Student: The target is the bacterial hydrogenase maturation factor HypA.

Target sequence: MHEVSIAQGILDIITANAREHGFRRVNSVSLRIGRASGVVVEALRFAFEIVRKDTIADNADLLIEEVPLGGVCLDCKNNFTTERDYILECPLCGSVSFKITQGRELEIIELDVEEEYEGKGCNKNPGGK

Starting binder: GRYAAIIREAKAAVASPKAKRIIDDFFAMLERRGGPYEVEFEIEENEDPDAPPLTVLLEPDGPNGMVLTIQARREDGIPVILTFRARRLQ

Predicted structure:
């Protein structure tokens, strides 16, 4: 399943990041997903709930910013967006001379980890060593 | 009309109603623009088994042309890439 493979890839990145930086729990994962990426957002949410079980992301909220398809028209010079997942002409002037500038993203933007009070007078270990 | 044979062949190559609608929308757009356009149509199998079910990209091809690329699935589930190269005559 396409979305299961994507969800597993996201989790692999999270896991690698955890090893590199030493955090142990993820509270949320923020994604940017373009509406023309080919990813079905609801299928991805379902797939992530399955693959996150018994991992550091088991209770993580999956926060998704959907990015509408958009571009800049080379004739009228305006930026535009559309509610569709494809575009065949500038919605403002009808030109086919445009450049797509957004709507194909598939990115992890941010991980929110559990360490929110680390510097507030707390020891790393209560016993010191 | 003018593009009936290409439209028929392209729609027969894809299973998805949405892919068929995109093909119809593209040629309707060419007809609205007045043309005439010369359109070359190619189809090839996509060897990526993890290809998304549908992707669509329209790009300019010089000052008088454009290329529509549709990645879709056949009825048997095999991914295919449809390429339409349109160039305005005169």

Every structure and binding outcome here is a computed prediction, with nothing measured.

Is predicted binding to the target diminished in the binder mutant D50→L?

Tutor: No, it is about the same. The starting design has no reliably placed complex to compare with, and L50, in a binder loop, makes no lasting contact with HypA. The starting sequence stays.

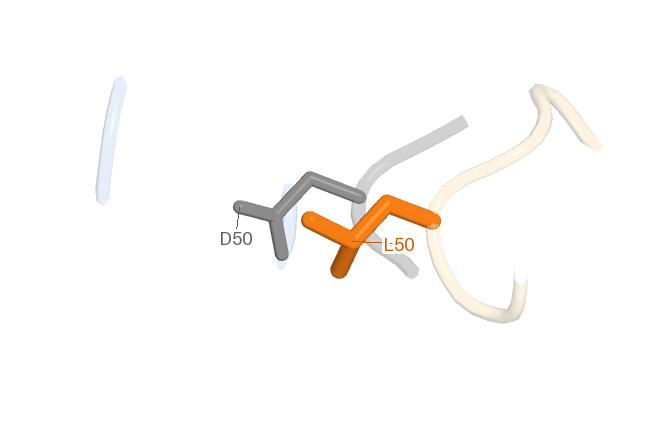
Binder mutation D50→L, with the old side chain gray and the new one orange; target residues, blue in close-ups, are too distant to appear here. These views use one predicted model apiece and draw its polar contacts as dashes; the description keeps to bonds found in a majority of the models.

Student: Is binding worse or better with M29→W and L54→T together?

Tutor: Worse, by prediction, so neither is kept. The pair puts a bulky aromatic ring in the binder's second helix and a smaller, polar residue in a loop. Neither this mutant nor the start settles convincingly on HypA, so contacts cannot explain the decline.

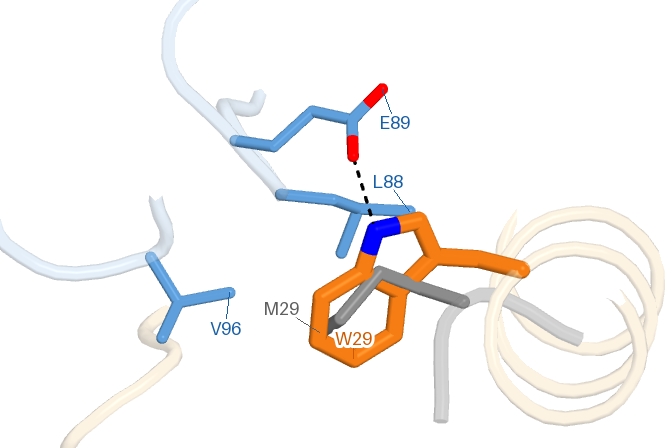
Binder mutation M29→W, with target residues L88, E89 and V96.

Student: If the starting design acquires T55→R, which way does binding move?

Tutor: Upward, the predictions say, and this becomes the best design so far. The binder now has a credible position on the target, though the new residue's contacts do not explain why. R55, on the binder's second strand, lies near target R104, and two positive charges would ordinarily repel.

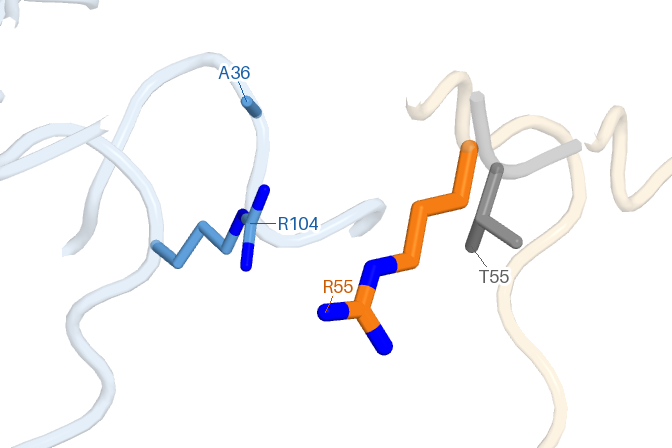
Binder mutation T55→R, with target residues A36 and R104.

Student: How does a mutant adding D25→A and L58→F rank against that design?

Tutor: Far below it in predicted binding, and both are dropped. Binder D25, on the second helix, forms a salt bridge with target R84 and a hydrogen bond with target Y86, neither of which an alanine side chain can make. Binder L58, on the second strand, rests against the target's hydrophobic L88, V96 and F98, where phenylalanine may be too bulky. The mutant's placement is uncertain, and either mutation could be responsible.

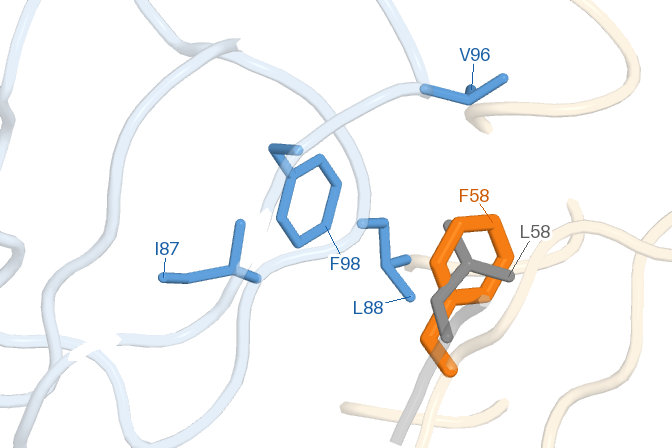
Binder mutation L58→F, with target residues I87, L88, V96 and F98.

Student: Is binding diminished with D25→L alone?

Tutor: Yes, predicted binding falls sharply, so D25 stays. Leucine is close to aspartate in size but cannot pair with target R84 or accept a hydrogen bond from target Y86, and the complex is no longer well defined. With only one residue changed, this suggests that those polar contacts help anchor the binder.

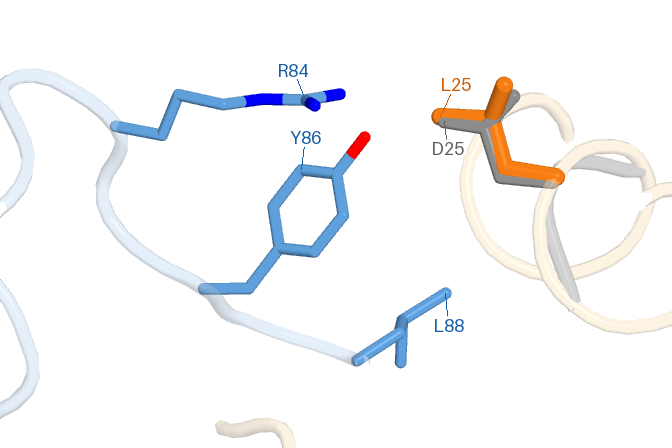
Binder mutation D25→L, laid onto the earlier design's pose, with target residues R84, Y86 and L88.

Student: Is binding worse or better with R32→V and P52→L?

Tutor: Much worse in the predictions, and the pair is set aside. Binder R32, on the second helix, makes a salt bridge with target E89, while binder P52 sits in a loop against target G38. Valine removes the charge, and leucine may loosen a loop that proline holds in shape. No dependable arrangement emerges for the mutant, and the two effects cannot be separated.

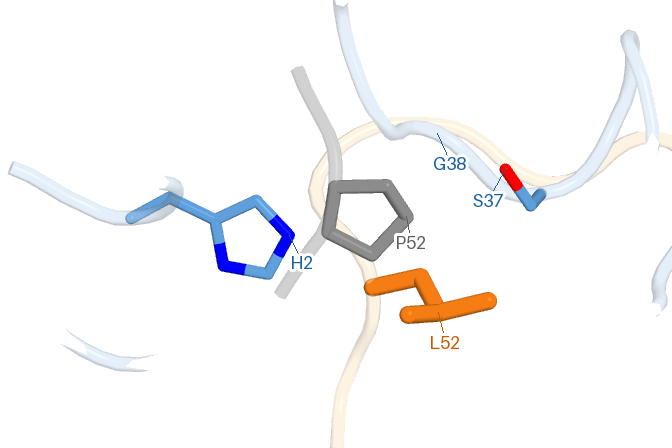
Binder mutation P52→L, with target residues H2, S37 and G38.

Student: Suppose the best design so far acquires L58→M. Where does binding go?

Tutor: It is expected to rise, so M58 is carried forward alongside R55. Methionine touches the same target residues as leucine: L88, V96 and F98. Its flexible, unbranched side chain may fit that hydrophobic patch more comfortably. Nearby, binder P60 also gains a contact with target S97.

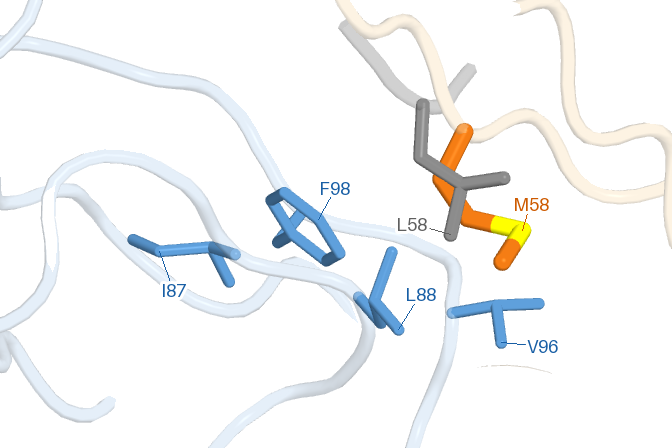
Binder mutation L58→M, with target residues I87, L88, V96 and F98.

Student: Where does M58→P rank against the best design so far?

Tutor: Below it in modelled binding, so methionine remains. Proline still meets target L88 and F98 but loses target V96. It also lacks a backbone NH and tends to distort strands, so both reduced coverage of the patch and a strained second strand in the binder are plausible causes.

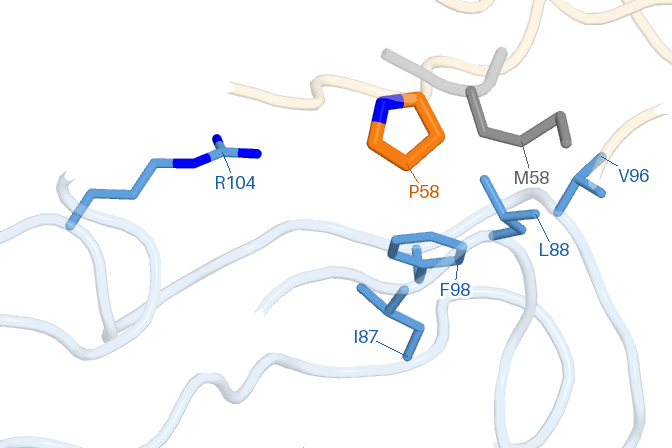
Binder mutation M58→P, with target residues I87, L88, V96, F98 and R104.

Student: Do I22→Y and M29→K together diminish binding?

Tutor: Yes, the predicted loss is large, and neither is retained. Both sit on the binder's second helix, where I22 leans on target Y86 and M29 lies against target L88 and E89. Tyrosine may crowd the first site. Lysine could in principle pair with target E89, but it also brings a charge beside the target's nonpolar L88. These remain guesses, since the mutant cannot be placed with confidence and the mutations come together.

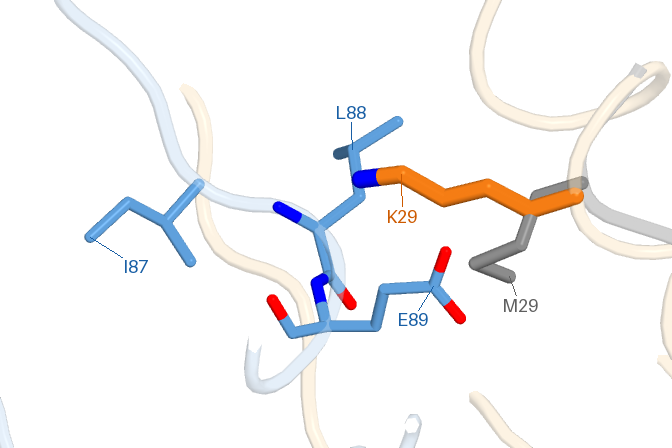
Binder mutation M29→K, laid onto the earlier design's pose, with target residues I87, L88 and E89.

Student: Is binding worse or better with L57→D and P60→R?

Tutor: Better, as computed, and both join the best design so far. On the binder's second strand, L57 has no consistent partner, whereas D57 forms a salt bridge with target R104. Binder P60 touches target V96 and S97; R60 keeps the S97 contact and adds a salt bridge with target D75 and a hydrogen bond to target S95.

Elsewhere, binder P53 now meets target H2 and G38, and binder R55 lies against target R104, perhaps helped by the new negative charge nearby. Each mutation supplies an opposite charge for a target residue, which probably helps, but neither can be credited alone.

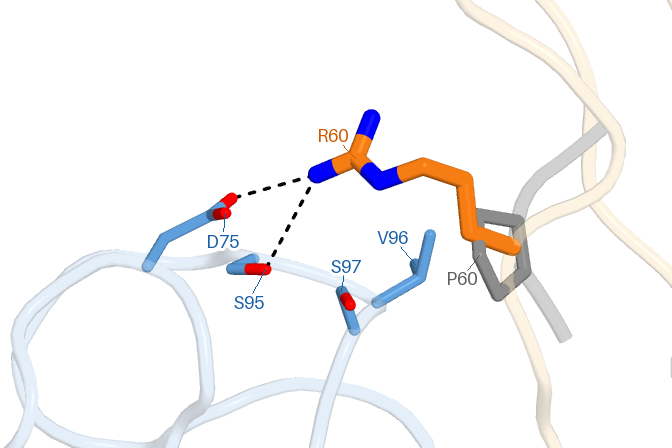
Binder mutation P60→R, with target residues D75, S95, V96 and S97.

Student: If that design takes on R33→E and D57→Y, which way does binding move?

Tutor: Steeply downward in the predictions, so both are rejected. Binder R33, on the second helix, forms a salt bridge with target E89 and a hydrogen bond to the backbone of target G94. Glutamate there would face a like charge, while tyrosine at binder position 57 gives up the charge that pairs with target R104. Either loss, or both, may be why the mutant has no clear binding arrangement.

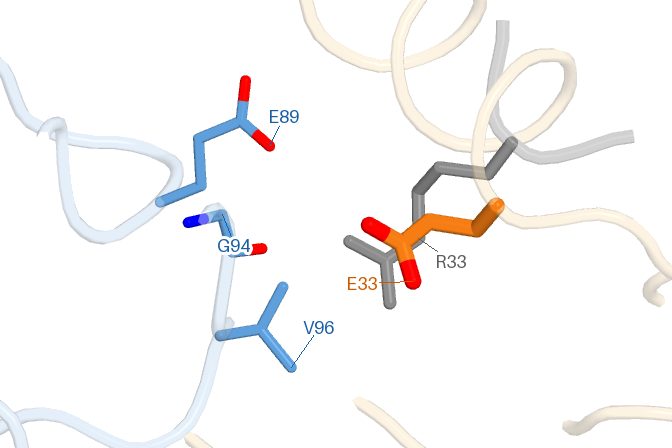
Binder mutation R33→E, with target residues E89, G94 and V96.

Student: How does the mutant with D25→E and F26→M rank?

Tutor: About level with the best design so far in predicted binding, so it is not adopted. Binder E25 preserves the salt bridge to target R84 and the hydrogen bond to target Y86, and also rests against that tyrosine. This fits the idea that the acidic group matters more than its reach. Next along the helix, binder residue 26 only grazes target L88, whether phenylalanine or methionine.

Other contacts shift without net benefit. Binder R60 gains target V96 but loses its hydrogen bond to target S95, and binder L68 reaches target L88. Packing is lost between binder K18 and target D85, and between binder P53 and target H2.

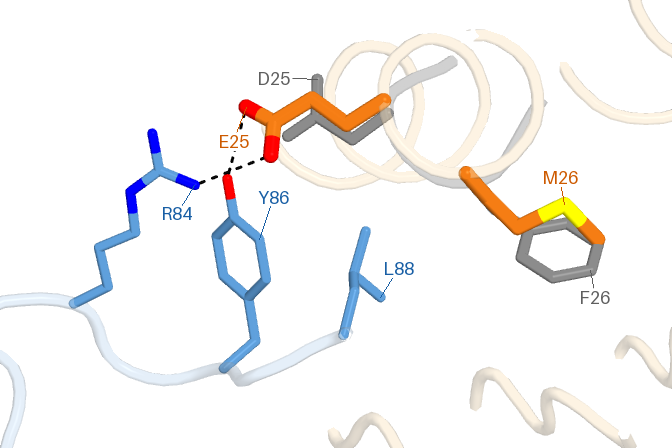
Binder mutations D25→E and F26→M, with target residues R84, Y86 and L88.

Student: Is binding diminished in the I22→L mutant?

Tutor: No, it is predicted to hold about steady, and I22 stays. Leucine keeps the helix in touch with target Y86 and extends to target L88. Binder L68 also meets target L88, while binder P53 loses target H2. Either of these similar hydrophobic side chains seems to serve.

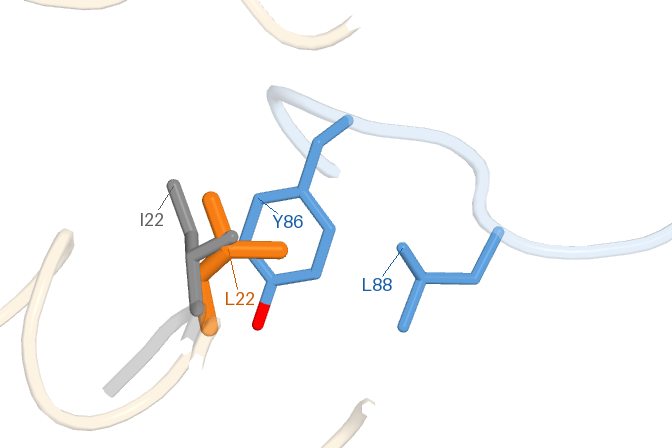
Binder mutation I22→L, with target residues Y86 and L88.

Student: Is binding worse or better with M58→V?

Tutor: Neither; computed binding is essentially unchanged, so M58 is kept. Though smaller, valine still contacts target L88, V96 and F98, and its branched shape is well suited to a strand. A long, flexible side chain therefore seems unnecessary in this design. Leucine reaches the same residues, so contacts alone do not explain methionine's earlier advantage over it.

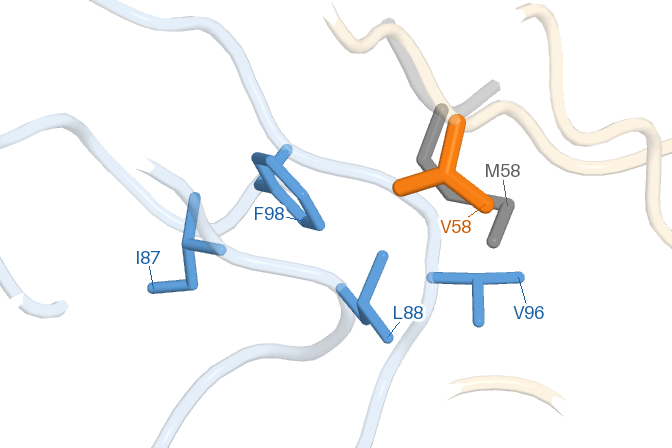
Binder mutation M58→V, with target residues I87, L88, V96 and F98.

Student: If the best design so far acquires D24→T, where does binding go?

Tutor: Probably nowhere; the prediction stays flat, and D24 remains. Although it neighbors D25 on the binder's second helix, position 24 makes no persistent target contact with either side chain. Successive helix residues point in different directions, so neighbors can matter very differently.

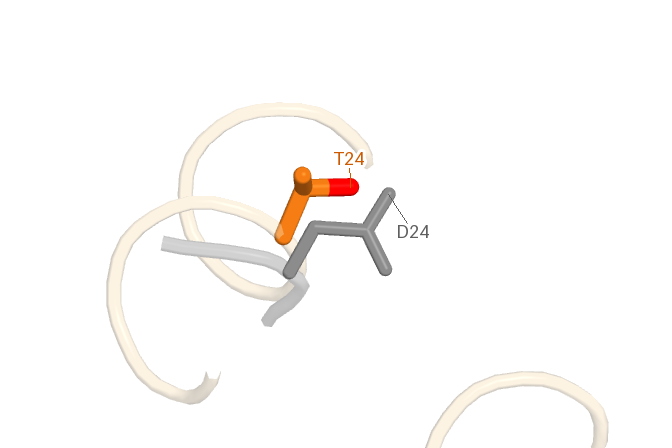
Binder mutation D24→T, with no target residue near enough to be drawn.

Student: How does M66→R rank against the best design so far?

Tutor: Below it in expected binding, so M66 stays. This residue on the binder's third strand touches target V96 before and after, but arginine brings a charge to a hydrophobic surface. It may also disturb binder R60, which loses its hydrogen bond to target S95 and trades packing against target S97 for a hydrogen bond to it. A new contact between binder R33 and target G94 apparently does not compensate.

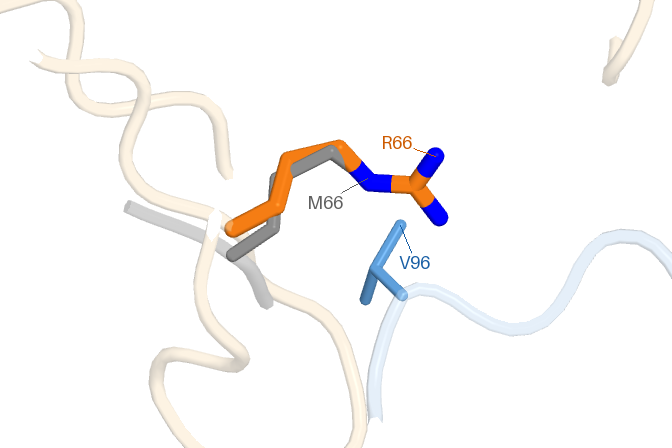
Binder mutation M66→R, with target residue V96.

Student: Which design ranks highest overall?

Tutor: The one carrying T55→R, L57→D, L58→M and P60→R. Its predicted binding is far better than the start's, and its interface is modelled with confidence.

Final sequence: GRYAAIIREAKAAVASPKAKRIIDDFFAMLERRGGPYEVEFEIEENEDPDAPPLRVDMERDGPNGMVLTIQARREDGIPVILTFRARRLQ

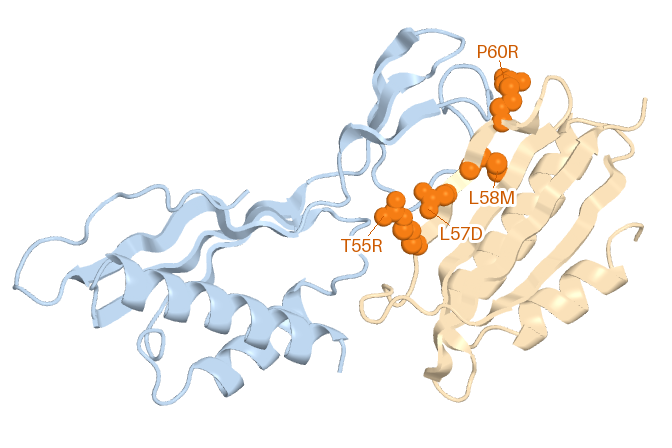
The whole final complex, with the target pale blue, the binder pale orange and side chains that differ from the start as orange spheres.

Student: What does HypA want from a binder?

Tutor: The predictions favor a hydrophobic center surrounded by complementary charges. In the center, methionine or valine at binder position 58 covers target L88, V96 and F98. Isoleucine or leucine at binder position 22 meets target Y86, binder M29 lies on target L88, and binder M66 on target V96. Binder V56 also touches target Y86 and makes a backbone hydrogen bond with target R104, though no mutant tests it.

Around that center, the predictions favor aspartate or glutamate at binder position 25 for target R84 and Y86, and aspartate at 57 for target R104. They favor arginines at binder positions 32 and 33 for target E89, and at 60 for target D75, although the evidence for 32, 33, 57 and 60 comes from paired mutations. Binder K18 adds an untested salt bridge with target D85, and binder R55 is favored for reasons its contacts leave unclear.

The changes to avoid, on these predictions, are removing or reversing the paired charges, placing charged residues against the hydrophobic patch, and putting proline at binder position 58. Larger aromatic residues at the interface are also suspect, though they appear only alongside other mutations.